The target was a DUF2147 domain-containing protein.

Target sequence: MKNFLLFTSFFLLILCQGFAGEEITGFWKTINEKTGRAECTIAIYEYQGKYYGRIVATFDEQGEIADTIDHPHDRAPAVLGNPYYAGLDIIWNLQKKGNKYTNGKILDPEKGRVYGAELWRQDDNLVVRGKLLCFGRNQIWLPVNEEELSGLFTQANLPAFIPNIPKVK

Starting minibinder sequence: GLDGLSIDELKARARALFREAAERHFDDADPELLERLLDRLAAEGPDAMRKMVRLLVTIVENGEPDPDQEELDEYLEN

The predicted pose of the binder on its target:
């Protein structure tokens, strides 16, 4: 009885946060703009009043889950220490300002490039804006539904979300 | 090259490269922010302006700066 109630409440809290309209916390699927394929699932989380993003899963060319934090394989050689992609923080230090989250950074771990970041909700989706000098480029990340989310975790444990800001080489 | 260009000529070159970079590689760009940046760099002198022009050439060509040019990003964050 207790475990069922705790599990149900925890799951509902995750879903409520993902549907709060302005909130960016939750799980998001990145889409390659050229191919239309999902590349990875990102967890957006809050830590000490700021917002961060961590790769929790990657997808292969067939659209199947390839890496997870529990079963990582591919490494990011452009990042100091050659960490796995799964488990790597790629967004950090966002500050909520009204309906936007600003003043953060986003890492392209394949290129080893860090850009300014702004994030905001647009309907059910997440807009992710990378900034370089006076230029900007926006991406749209899609919400991860309950079926997809349950497939990412084989145990009812969520990772501890304490940020580890990457360094590029 | 750029050694013989005045500050005004360097600004004009930068504006043209900025528009081309935006068209080729980005969704949008902030020309008011560019003007503030160019005014700050012009006050530092023509060498800073030439560095900006060379940076913009690289961004037009590659969509991103070379690794050794990234220190200029700090101007925009201040």
């Amino acid at each position: 009885m207790k475990n069922f109630l705790l599990f149900t409440s925890f799951f509902l809290l995750i879903l409520c946060q993902g549907f709060a309209g302005e909130e960016i916390t939750g799980f998001w699927k990145t889409i390659n703009e050229k191919t239309g394929r999902a590349e990875c699932t990102i967890a957006i989380y809050e830590y000490q009043g700021k917002y961060y993003g961590r790769i929790v899963a990657t997808f292969d060319e067939q659209g199947e889950i390839a890496d997870t934090i529990d079963h990582p394989h591919d490494r990011a050689p452009a990042v100091l220490g050659n960490p796995y992609y799964a488990g790597l923080d790629i967004i950090w230090n966002l500050q909520k300002k009204g309906n936007k989250y600003t003043n953060g950074k986003i890492l392209d771990p394949e290129k080893g490039r860090v850009y300014g970041a702004e994030l905001w909700r647009q309907d059910d989706n997440l807009v992710v804006r990378g900034k370089l000098l006076c230029f900007g480029r926006n991406q749209i990340w899609l919400p991860v539904n309950e079926e997809e989310l349950s497939g990412l975790f084989t145990q009812a444990n969520l990772p501890a979300f304490i940020p580890n800001i990457p360094k590029v080489k | 090259g750029l050694d013989g260009l005045s500050i005004d000529e360097l600004k004009a070159r930068a504006r043209a490269l900025f528009r081309e970079a935006a068209e080729r590689h980005f969704d949008d760009a902030d020309p008011e922010l560019l003007e503030r940046l160019l005014d700050r760099l012009a006050a530092e002198g023509p060498d800073a302006m030439r560095k900006m022009v060379r940076l913009l050439v690289t961004i037009v060509e590659n969509g991103e700066p070379d690794p050794d040019q990234e220190e200029l990003d700090e101007y925009l964050e201040n």

Nothing was measured in the lab: the structures were predicted, and each effect was judged from a model's assessment of the interface.

The first design carried A21Y in the binder's helix 1, and predicted affinity fell sharply. A21 had rested against the target's F135, whereas with tyrosine the model could not place the binder reliably. The large ring probably did not fit that space. The starting sequence remained the template.

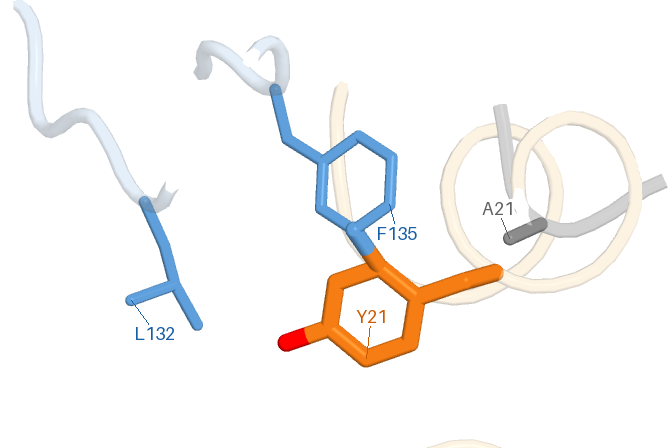
A21Y, with the old side chain in gray, the new one in orange and target residues L132 and F135 in blue. Dashes in these pictures mark polar contacts in a single prediction; the text counts only contacts that most of the models share.

P65K, in the loop after helix 3, had a neutral predicted effect. Like proline, lysine lay against the target's L132 and made a backbone hydrogen bond to its R113, so neither contact appeared to need the proline ring.

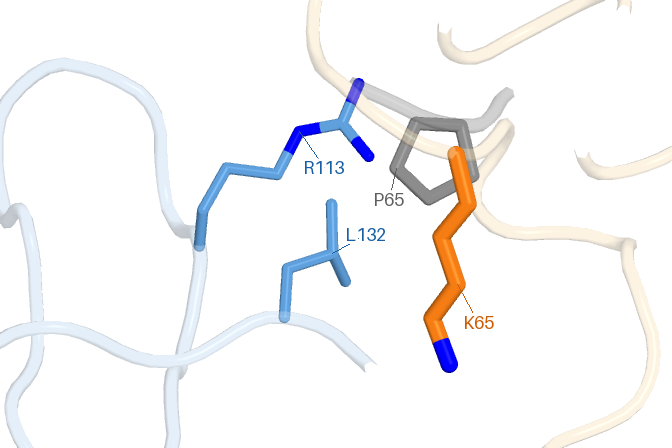
P65K beside target residues R113 and L132.

With E70D in helix 4, predicted affinity held steady. Both acids only grazed the target's R113, which may be why their length mattered little. A new contact between binder E64 and target K111 brought no evident benefit.

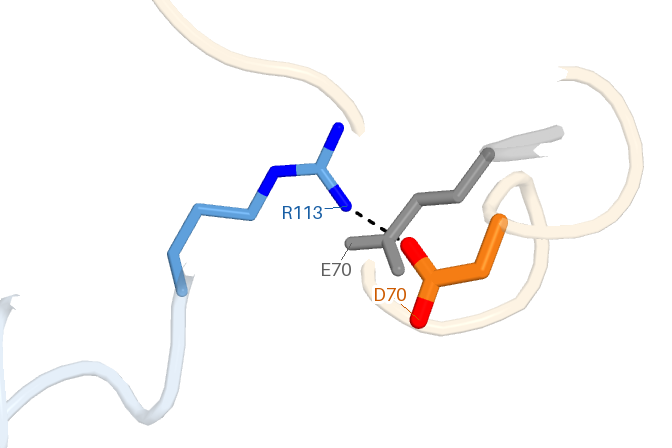
E70D near target residue R113.

The loop swap E64D had a positive predicted effect, and this design became the template. Glutamate had formed salt bridges with the target's K111 and R113. Aspartate kept only the K111 bridge, but still touched R113 and now lay against target Y115 as well as hydrogen bonding to it. The shorter side chain may have seated the loop more snugly.

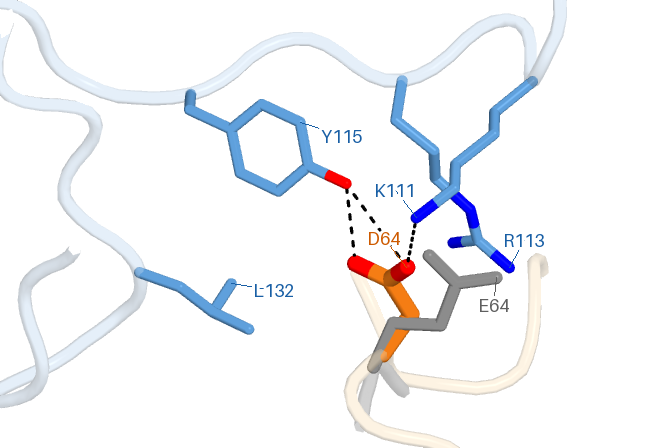
E64D among target residues K111, R113, Y115 and L132.

D73V, in helix 4, raised predicted affinity and was carried forward. Aspartate had only brushed the target's L133, while valine settled against it, plausibly because a nonpolar side chain suits leucine better than a charge does. Binder E77 also gained contact with L133 and a hydrogen bond to its backbone. Elsewhere, binder P65 traded its hydrogen bond to target R113 for packing, and binder F26 left target L132.

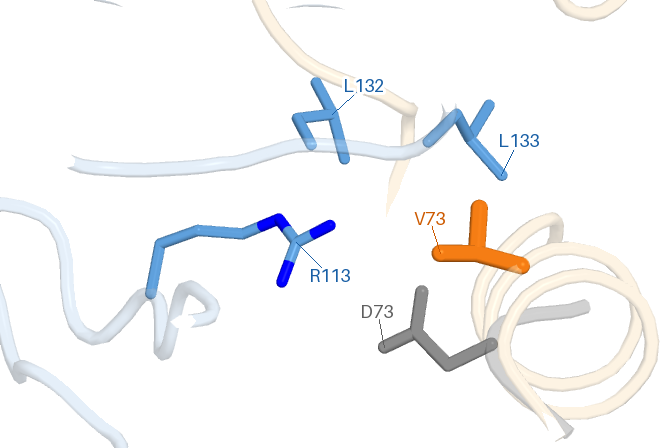
D73V with target residues R113, L132 and L133.

For D64I, the predicted effect was negative. Isoleucine lost the salt bridge to target K111 and the hydrogen bond to target Y115, and only skimmed Y115 and L132. A purely hydrocarbon side chain apparently could not make up for those polar links.

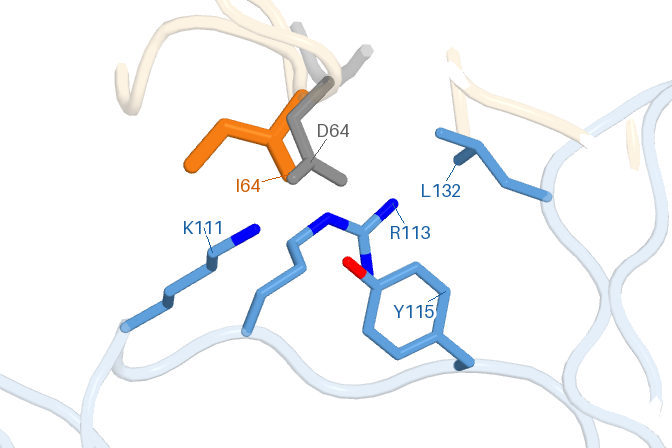
D64I among target residues K111, R113, Y115 and L132.

L33F, in helix 2, left predicted affinity about level. Phenylalanine kept leucine's contact with the target's C134 and also reached the neighboring L133, but the wider coverage gave no advantage.

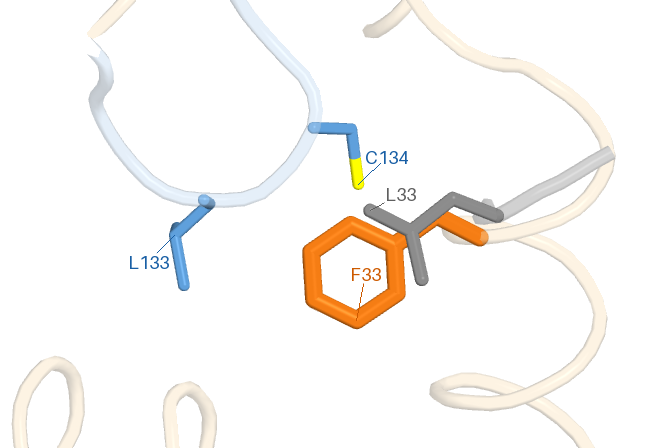
L33F beside target residues L133 and C134.

The next design paired D28E in the binder's strand with L37H in helix 2, for a neutral predicted effect. Glutamate preserved the salt bridge to target R129 and the backbone pairing with target G136, and leaned on both residues. Position 37 made no lasting target contact before or after, and binder A29 lost touch with target F135.

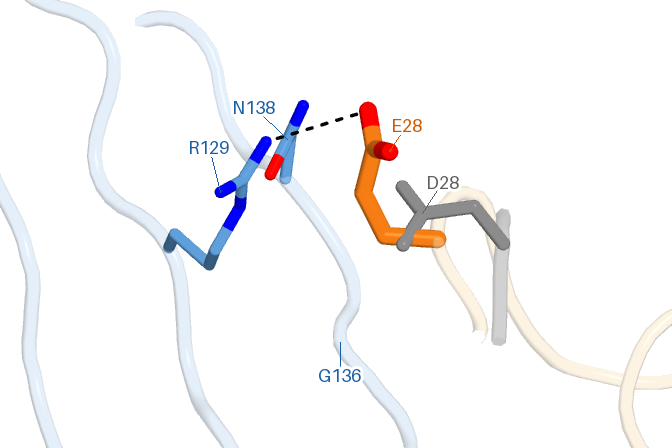
D28E with target residues R129, G136 and N138.

After A29L, also in the strand, predicted affinity was essentially unchanged. Leucine touched the target's C134 in addition to F135, but binder L56 lost F135 and binder V73 lost target L133. The gain and losses may have cancelled.

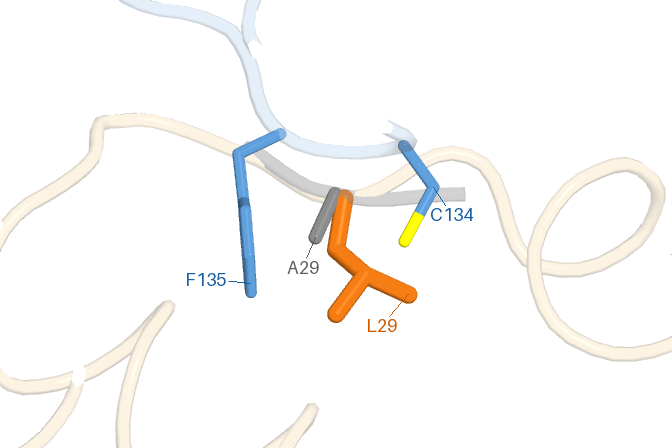
A29L beside target residues C134 and F135.

P65V made no appreciable difference to predicted affinity. Valine kept the loop's contacts with target R113 and L132 and restored the backbone hydrogen bond to R113, while binder I59 reached L132. Together with P65K, this suggested a tolerant position.

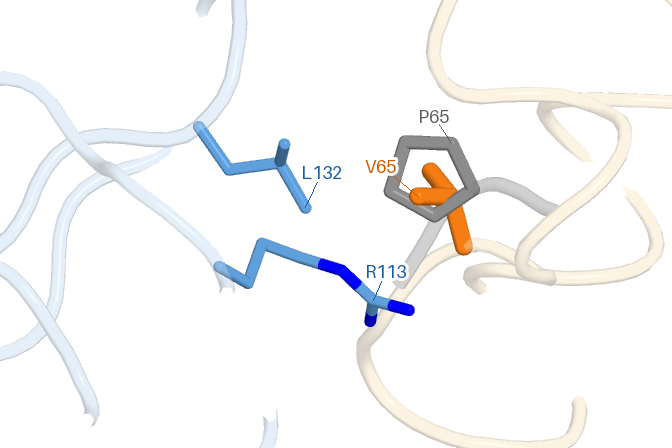
P65V next to target residues R113 and L132.

F26P, in the loop leading into the strand, had a strongly negative predicted effect. Phenylalanine had covered the target's F135 and G136, whereas proline held no stable contact. Binder A22 also lost F135, and binder D27 lost its backbone hydrogen bond with G136. Removing the aromatic ring probably emptied part of the hydrophobic interface, and proline's restricted backbone may have disturbed the strand.

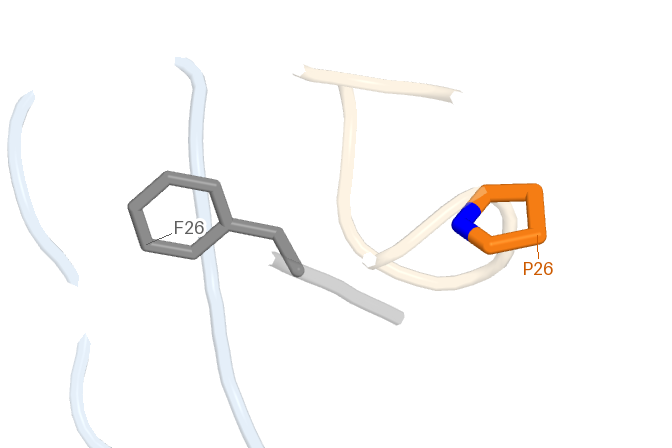
F26P, with the old binder laid onto the new pose and no target residue near enough to draw.

Predicted affinity stayed about the same with D28T. Threonine gave up the salt bridge to target R129 but retained the backbone pairing with target G136. As with D28E, the main chain seemed to matter more here than the side chain.

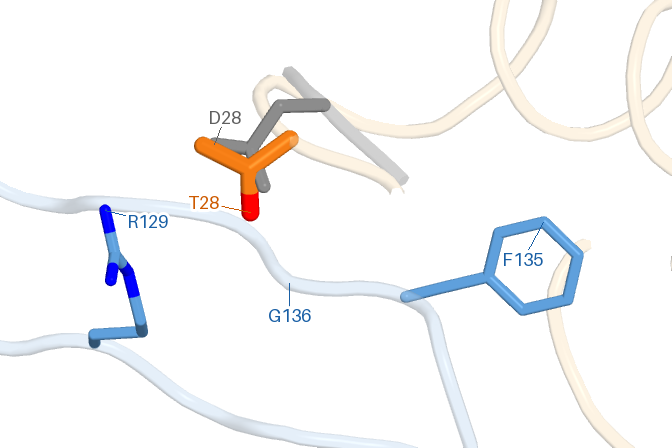
D28T with target residues R129, F135 and G136.

D27Y, one position earlier in the strand, lowered predicted affinity. Aspartate had paired with the backbone of target G136, lain along R137 and hydrogen bonded to the backbone of N138. Tyrosine touched the target's F135 and R137 but made neither bond, and binder F26 and A29 came away from F135. New contacts by binder D28 and L37 did not compensate, suggesting that the hydrogen bonds helped align the whole segment.

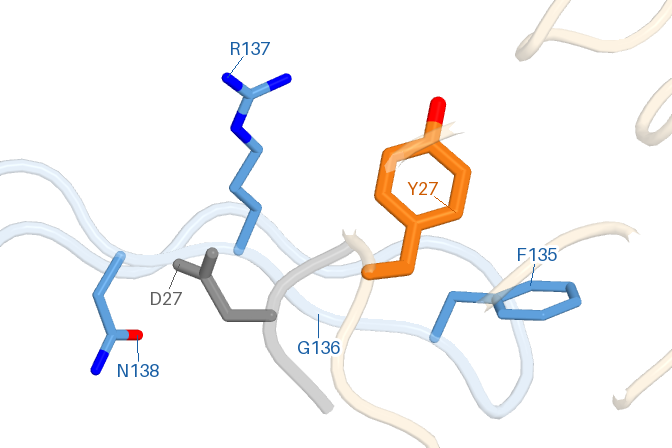
D27Y along target residues F135, G136, R137 and N138.

A21Y was then made on the template carrying E64D and D73V, and the predicted effect was negative. This time tyrosine was modelled against target F135, as alanine had been, but binder A22 lost that contact. Although binder I59 gained target L132, crowding around F135 again seemed the likely problem.

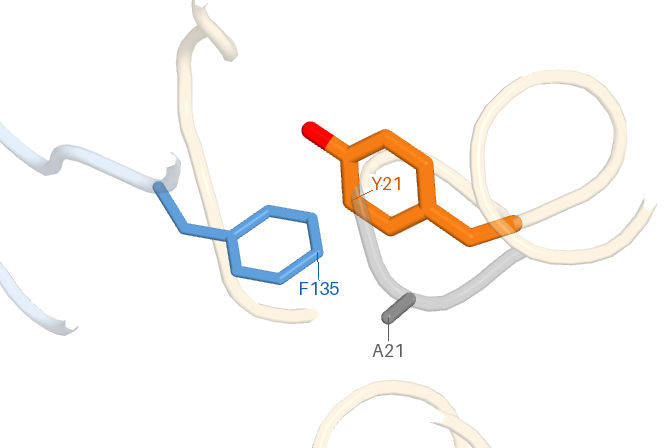
A21Y beside target residue F135.

With F18A in helix 1 and D64Y in the loop, predicted affinity rose, and both swaps entered the template. A18 still touched target F135 but no longer reached C134. Y64 gave up the salt bridge to target K111 and the hydrogen bond to Y115, instead lying along R113, V114 and Y115 and hydrogen bonding to the V114 backbone. Binder N62 gained a backbone hydrogen bond to R113, while binder P65 and E70 lost their links to it, and binder F26 regained target L132. Unlike isoleucine, tyrosine offered both a broad surface and a polar group, which may have helped, but neither swap was tested alone.

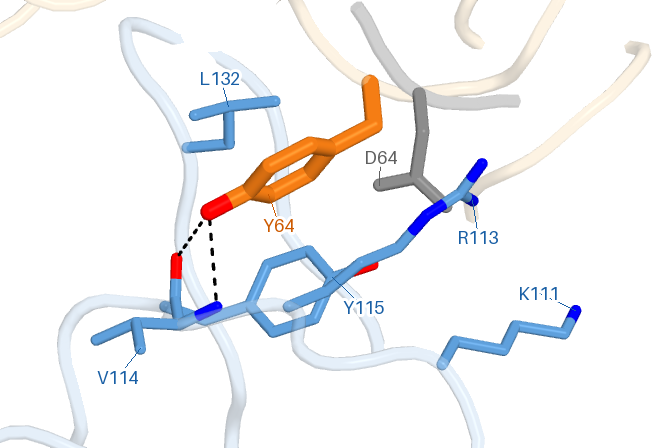
D64Y among target residues K111, R113, V114, Y115 and L132.

Combining A21M with F26A made predicted affinity fall. Methionine stayed against target F135, but binder A22 lost it, and A26 kept none of phenylalanine's contacts with target L132, F135 and G136. Binder I59 picked up L132. Earlier designs made both the missing ring and the added bulk at 21 plausible causes, and this pair could not separate them.

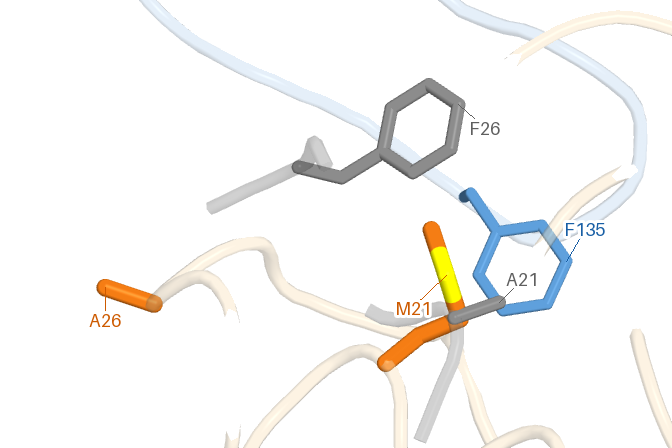
F26A and A21M near target residue F135, with the old binder laid onto the new pose.

L33V in helix 2 and L55M in helix 3 together had a neutral predicted effect, so the template was kept. Valine maintained the contact with target C134, and methionine sat against target L133, which leucine had scarcely reached. The contacts did not explain why this brought no gain.

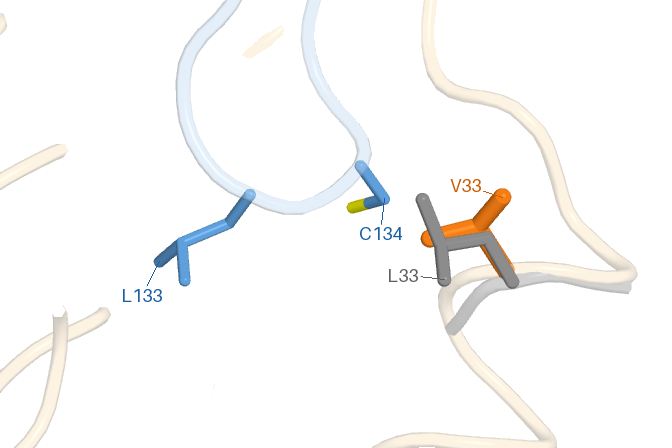
L33V beside target residues L133 and C134.

The best design overall carried F18A, E64Y (by way of aspartate) and D73V. Its interface was confidently modelled, and its predicted affinity was far above that of the start.

Final sequence: GLDGLSIDELKARARALAREAAERHFDDADPELLERLLDRLAAEGPDAMRKMVRLLVTIVENGYPDPDQEELVEYLEN

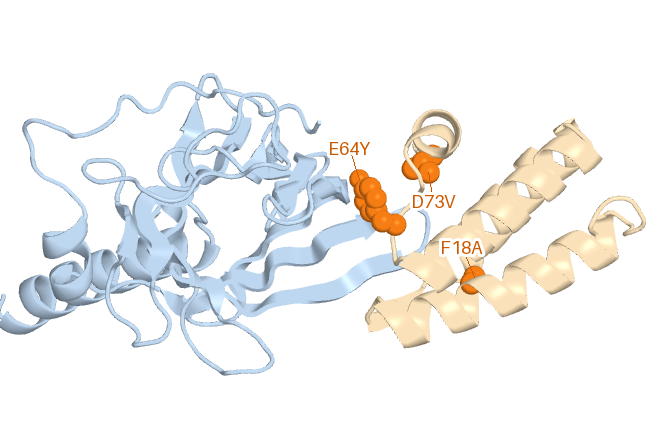
The final complex, with the target in pale blue, the binder in pale orange and side chains that differ from the start as orange spheres.

The predictions favored a binder that enclosed the target's hydrophobic L132 to F135 stretch and paired a strand with its backbone. Around target F135, that meant phenylalanine at binder position 26 and a small residue at 21, alongside A18, A22, A29, L56 and I59. Binder D27, D28 and D30 supplied backbone hydrogen bonds to target G136 and C134, with a short polar side chain preferred over tyrosine at 27. Nonpolar V73 suited target L133, which binder L76 and E77 also touched. Position 64 did best with a side chain that could both pack and hydrogen bond near target Y115: aspartate, or tyrosine in combination with F18A.

The predictions disfavored a large ring at binder position 21, loss of the ring at 26, tyrosine at 27 and isoleucine at 64. Positions 28, 29, 33, 65 and 70 tolerated the swaps tried, but added contacts alone did not raise predicted affinity.